Client: The target is profilin from Pneumocystis jirovecii: MSWGDYINKSLLETGKITNAAIASREGTSVWASNDGFSLGLDELKILASGFDDPTQILGSGFYLSGKKYVAIRVEGRSIYGKQGSESVYCVQTGKTIIIACFHKTTQTGEAVKIVETLSDYLISVGF

The starting nanobody, numbered sequentially, is: QVQLQESGGGLVQAGGSLRLSCAAAGRTDSLIAMGWFRQAPGKEREFVGTMLLLFGIAYYADSVKGRFIISRDNAKNTVYLQMNSLKPEDTAVYYCAAMEPRRNPAGDYDYWGQGTQVTVSS

Predicted starting complex, target first:
Amino acid sequence: MSWGDYINKSLLETGKITNAAIASREGTSVWASNDGFSLGLDELKILASGFDDPTQILGSGFYLSGKKYVAIRVEGRSIYGKQGSESVYCVQTGKTIIIACFHKTTQTGEAVKIVETLSDYLISVGF
Amino acid sequence: QVQLQESGGGLVQAGGSLRLSCAAAGRTDSLIAMGWFRQAPGKEREFVGTMLLLFGIAYYADSVKGRFIISRDNAKNTVYLQMNSLKPEDTAVYYCAAMEPRRNPAGDYDYWGQGTQVTVSS
Repeated sequence: MSWGDYINKSLLETGKITNAAIASREGTSVWASNDGFSLGLDELKILASGFDDPTQILGSGFYLSGKKYVAIRVEGRSIYGKQGSESVYCVQTGKTIIIACFHKTTQTGEAVKIVETLSDYLISVGF
Repeated sequence: QVQLQESGGGLVQAGGSLRLSCAAAGRTDSLIAMGWFRQAPGKEREFVGTMLLLFGIAYYADSVKGRFIISRDNAKNTVYLQMNSLKPEDTAVYYCAAMEPRRNPAGDYDYWGQGTQVTVSS
């Protein structure tokens, strides 16, 4: 199964996630994303550091594909952010960061369950 | 608490097919995955495949891709492993396993069945 297959089958094809990406945990490379969701490595490095020390992103927000999100919650292995009517849920695993955007018409708990299910699976297979 | 019970194991000739079943009972609504592992004598238990229950997406180990298919019933409390084109190397005890969200940070499955023997004769 390719990294693009995880994006497509477990995230986008649910109909609940509008943009998605999987990147290295260190924030140094994008392993897969949908067209139109282009993560800069500068953006990704800031996001990745927020899992270790959330001070910067809680104070200044973070960017994904040129959009600025306010960090609402940083807990354990997750970062939840908002930009207008869009939200983003980001989860670290051992070797990855899963990034999933969704519109306000998707229940936050549903989006969280979708992303966390993929996260738990990737951890179970060594990522 | 969840209880898992495998069935469907047995003896089959190489090239044959067999379908294993795993029935889940108890508090199954929190499960996020149900899958299959196997252990041959003297070897480590190895991953076979799993189904992510939210949308019914299955992922497989490379050794069984294209030969094994995971499916579930409409009630979504029973998961099946259809094993086709069986080889002597598939001989093992097959275990059903189930995962709850983030209860185990090491990524281990939380619940395990007792196992069912599959023997593939040459």

Consultant: All structures and effects here are computed rather than measured, with each effect based on how a structure prediction model rates the interface.

Client: What do L54→Q and F55→Q in the binder's CDR2 do?

Consultant: Together they are predicted to weaken binding. L54 rests against target K113 and I114, and F55 against target T14 and I114. With both glutamines, the model cannot place the binder reliably. Polar amides probably cover the greasy I114 poorly. The starting design remains the baseline.

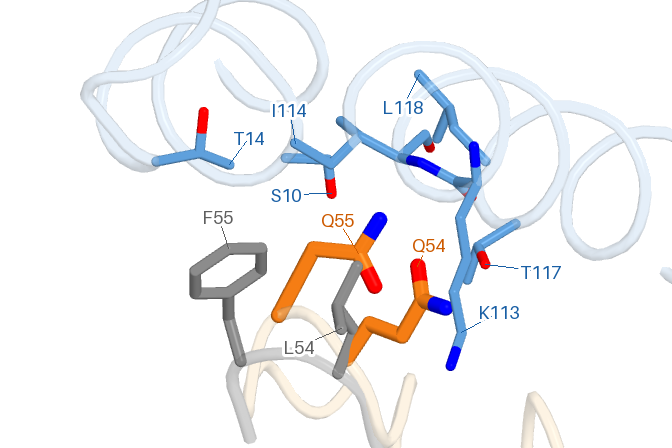
L54→Q and F55→Q are overlaid on the earlier pose near target T14, K113 and I114, with old side chains gray, new ones orange and target residues blue. Dashes in these pictures mark polar contacts in a single prediction; the description keeps to bonds found in a majority of the models.

Client: How about L52→F with M99→N?

Consultant: Computed binding goes down, so neither is kept. Binder L52 lies against target T117 and Y121, and M99, in CDR3, against target D120. The variant has no dependable pose. The ring may be too bulky or asparagine too short, but their effects cannot be separated.

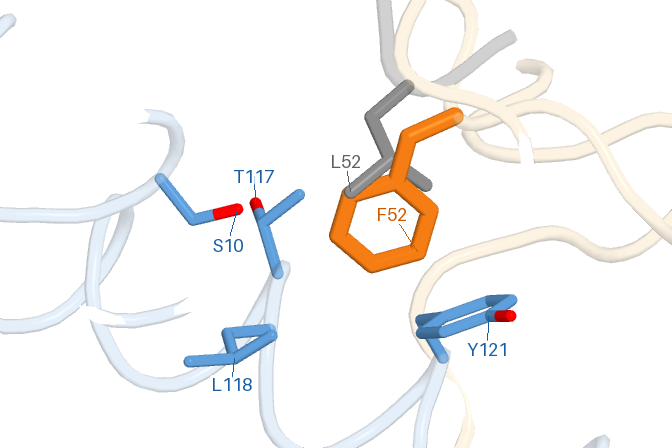
L52→F is shown beside target T117, L118 and Y121.

Client: And M99→L with P101→G?

Consultant: That pair is predicted to be harmful and is dropped. Binder M99 contacts target D120, which P101 only grazes, and the variant's placement is uncertain. A branched leucine might fit badly, or glycine might loosen CDR3.

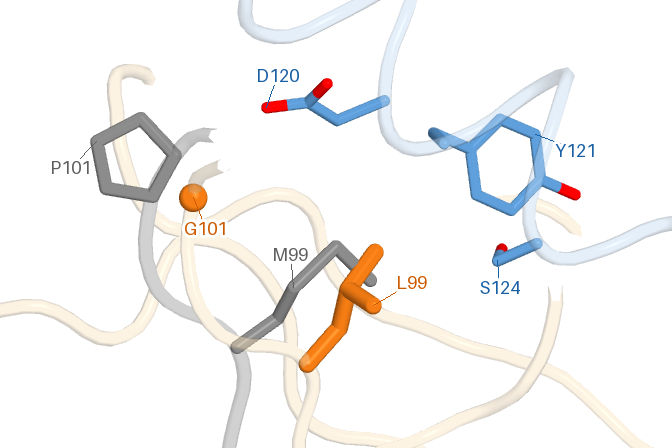
M99→L and P101→G appear with target D120, Y121 and S124.

Client: What happens with D108→K in CDR3?

Consultant: Computed binding goes up, and this becomes the baseline. Neither side chain holds a steady contact, although binder A106 now meets target I123. Reversing the charge may resettle the loop or suit the acidic E116 and D120 on the target helix.

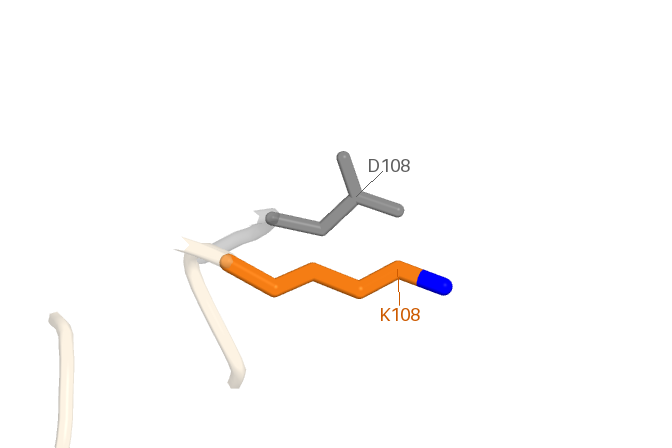
D108→K is shown with no target residue close enough to draw.

Client: What about I57→V in CDR2?

Consultant: It is predicted to be helpful and is carried forward. Both side chains lean on target K9. Valine keeps the branched, hydrophobic shape with one carbon fewer, but the unchanged contact does not explain the gain.

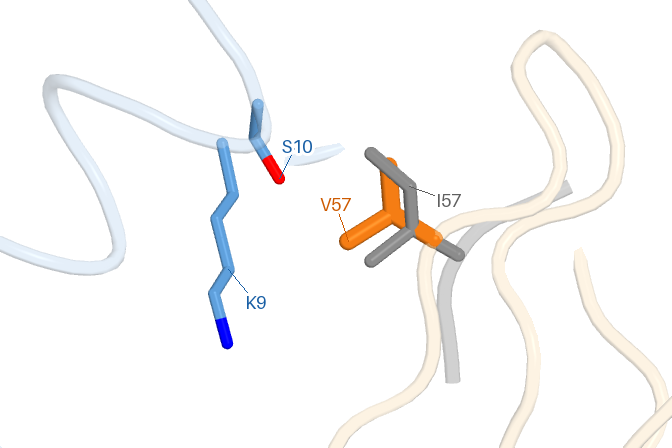
I57→V is shown next to target K9 and S10.

Client: And R103→G in CDR3?

Consultant: It is predicted to be harmless, with about the same binding, so the baseline keeps arginine. Binder R103 only brushes target R77, and glycine makes no lasting contact, suggesting that this side chain contributes little.

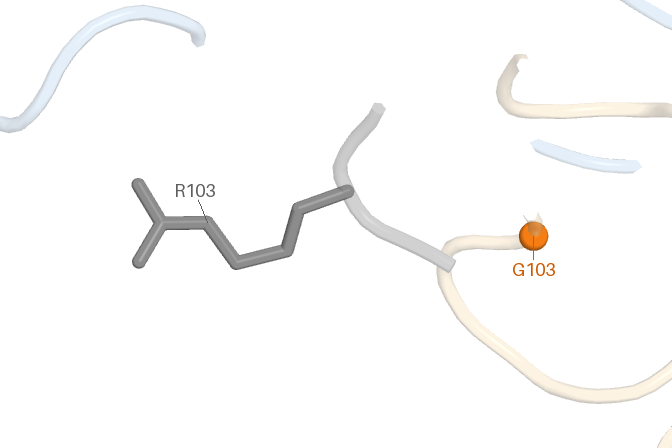
R103→G is shown with the old binder overlaid on the new pose.

Client: Suppose F55→Y, P101→G and R103→G come together?

Consultant: They are predicted to strengthen binding, and all three join the baseline. Binder Y55 keeps phenylalanine's contacts with target T14 and I114, adds S10 and T117, and hydrogen-bonds to the I114 backbone. Binder G101 grazes target D120 as proline does, while G103 loses the faint touch on target R77. Tyrosine plausibly helps by adding a polar anchor while preserving the ring, though no variant isolates it.

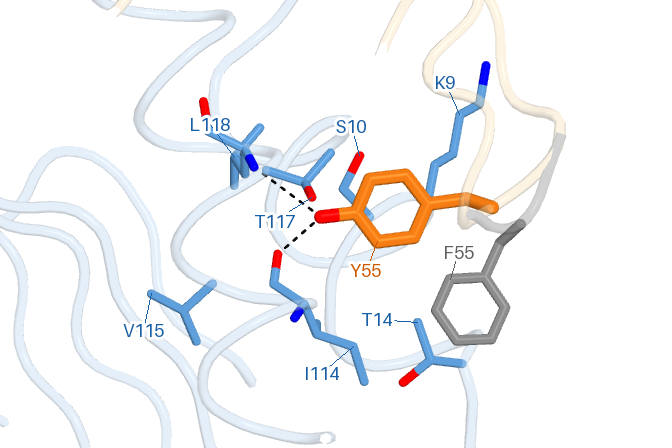
F55→Y is shown among target S10, T14, I114 and T117.

Client: What does Y109→A in CDR3 do?

Consultant: Computed binding goes down sharply, so tyrosine stays. Y109 hardly reaches target S124, and alanine has no stable contact. Elsewhere, binder I32 loses target T117, binder M99 moves from target D120 to S124, and binder R102 gains a backbone hydrogen bond to D120. These scattered changes suggest that the ring supports the binding loops.

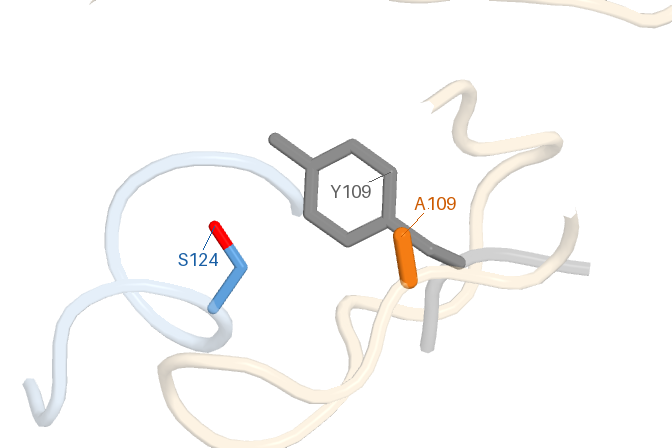
Y109→A appears beside target S124.

Client: How do N104→G and G107→A in that loop fare?

Consultant: They are computed to be unfavorable and are left out. Binder G104 skims target R77, D120 and I123, where asparagine has no steady contact. A107 presses on target D120 and I123, which glycine only brushes, and binder R102 gains a backbone hydrogen bond to D120. The added contacts do not explain the loss; altered backbone preferences might.

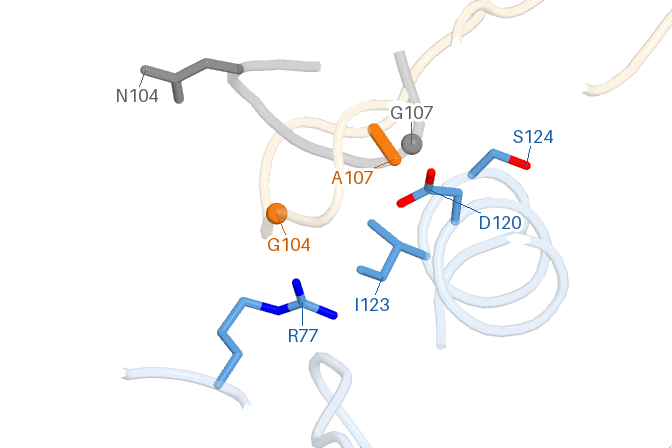
N104→G and G107→A are shown with target R77, D120, I123 and S124.

Client: What about Y59→D with M99→T?

Consultant: This variant is predicted to be very harmful and is discarded. Binder Y59, in CDR2, sits against target Y6 and Y121 and hydrogen-bonds to S10, while binder M99 meets target D120. No reliable pose emerges after mutation. Aspartate presumably cannot replace the aromatic packing, and threonine lacks methionine's reach.

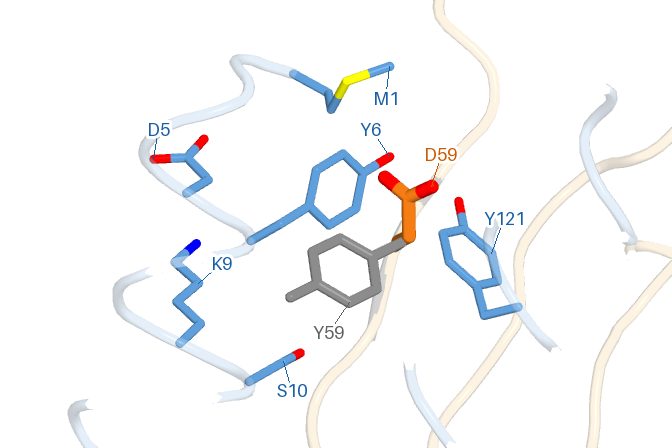
Y59→D is overlaid on the earlier pose near target Y6, S10 and Y121.

Client: And I32→L, L52→P and Y109→N?

Consultant: They are predicted to weaken binding greatly, so the baseline stands. Binder I32, in CDR1, contacts target T117 and D120, L52 contacts target T117 and Y121, and Y109 grazes target S124. The variant cannot be placed with confidence. Proline may distort CDR2, and asparagine may remove the proposed loop support, but no single mutation can be blamed.

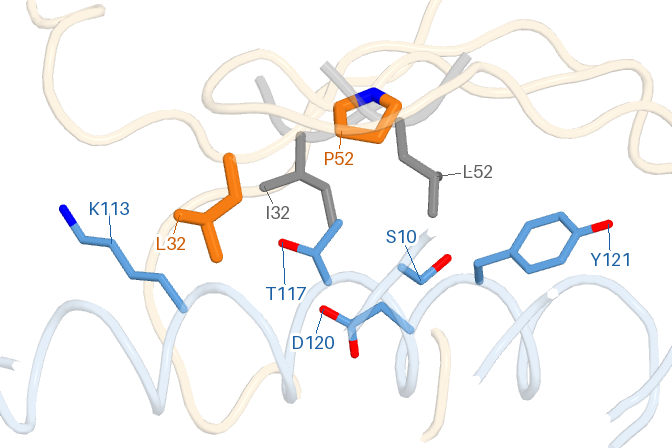
I32→L and L52→P appear with target T117, D120 and Y121.

Client: What do D29→S in CDR1 and P105→R in CDR3 do?

Consultant: They are computed to be favorable, and both enter the baseline. Neither position steadily touches the target before or after, so contacts offer no explanation. Like D108→K, they make the binder more positive, which may suit the target's acidic residues. Still, R103→G removes a positive charge without cost, so net charge cannot be the whole story.

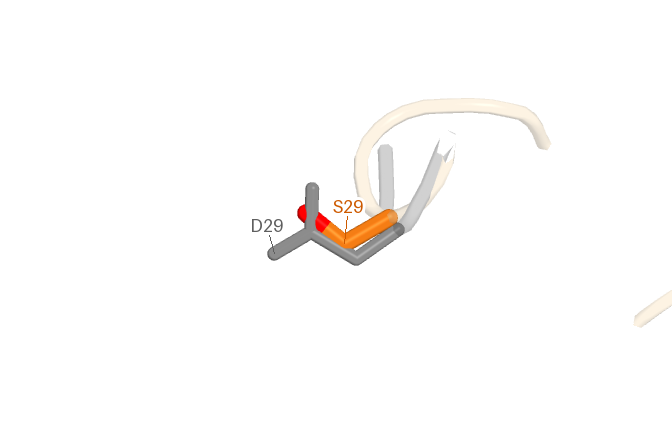
D29→S is shown with no target residue within drawing range.

Client: How about L52→V, R102→E and G107→N?

Consultant: Computed binding goes far down, and none is kept. In the baseline, binder R102 forms a salt bridge with target E116, despite lying near the like-charged target R77. Binder L52 rests on target T117 and Y121, and G107 skims target D120, I123 and S124. The variant has no trustworthy pose. Glutamate could repel E116, valine could leave a gap, and asparagine could crowd the helix.

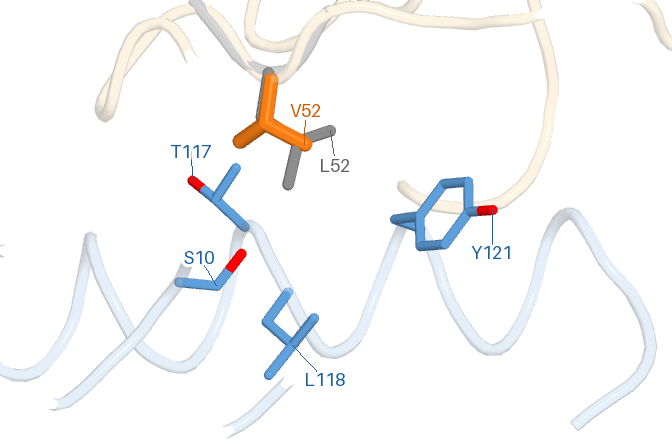
L52→V is overlaid on the earlier pose beside target T117, L118 and Y121.

Client: What happens with A58→I, Y59→F and G101→T?

Consultant: The combination is computed to be strongly unfavorable and is set aside. Binder F59 retains the packing against target M1, Y6 and Y121 but lacks the hydroxyl that bonds to S10. Binder positions 58 and 101 lose their faint contacts with target M1 and D120, respectively. The missing hydrogen bond is a plausible cause, though the two bulkier side chains may also matter.

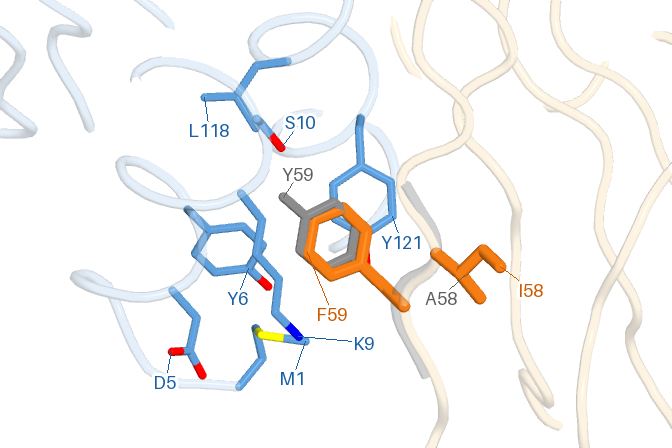
Y59→F and A58→I are shown near target M1, Y6, S10 and Y121.

Client: And M99→L alone?

Consultant: It is predicted to weaken binding greatly, so methionine stays. M99 lies against target D120, whereas leucine meets target S124 and the pose shifts. Both are hydrophobic, so methionine's flexible, unbranched shape probably matters. That fits the losses in the other variants carrying leucine, asparagine or threonine here.

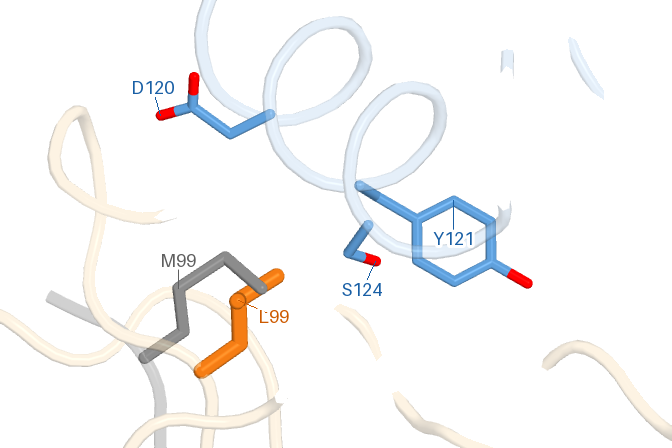
M99→L appears with target D120, Y121 and S124.

Client: Which design comes out best overall?

Consultant: The one carrying D29→S, F55→Y, I57→V, P101→G, R103→G, P105→R and D108→K. Its computed binding is far above the start's, and its interface is confidently modelled.

Its sequence is: QVQLQESGGGLVQAGGSLRLSCAAAGRTSSLIAMGWFRQAPGKEREFVGTMLLLYGVAYYADSVKGRFIISRDNAKNTVYLQMNSLKPEDTAVYYCAAMEGRGNRAGKYDYWGQGTQVTVSS

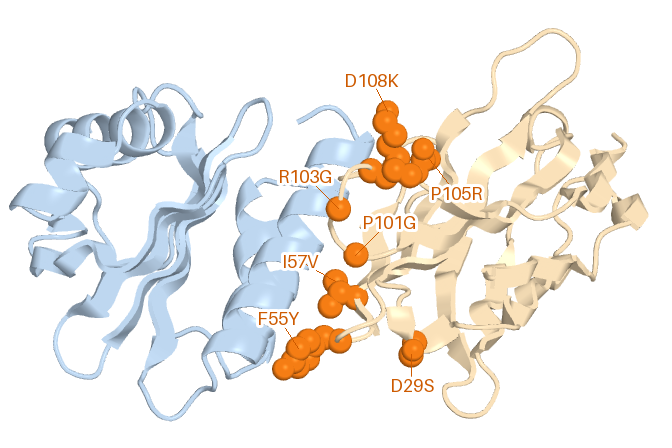
The whole final complex shows the target in pale blue and the binder in pale orange, with side chains that differ from the start as orange spheres.

Client: So what does this target want from a binder?

Consultant: The predictions favor hydrophobic and aromatic side chains laid across its helices. Binder I32, T50 and L52 together cover target T117, D120 and Y121. Binder L54 meets target K113 and I114, V57 meets target K9, and framework F47 meets target V125.

They also favor tyrosines at binder positions 55 and 59, combining packing with hydrogen bonds. Y59 covers target M1, Y6 and Y121 and bonds to S10. Y55 covers target T14 and I114 and, in the final model, bonds to target E110 instead of the I114 backbone, so its partner is less certain.

In CDR3, they favor methionine at 99 against target D120, arginine at 102 facing target E116, and tyrosine at 109, with lysine over aspartate at 108. The clearest mutations to avoid are M99→L and Y109→A. Combined variants also caution against glutamines at binder positions 54 and 55, reshaping L52, replacing Y59, enlarging G107 or putting an acid at 102.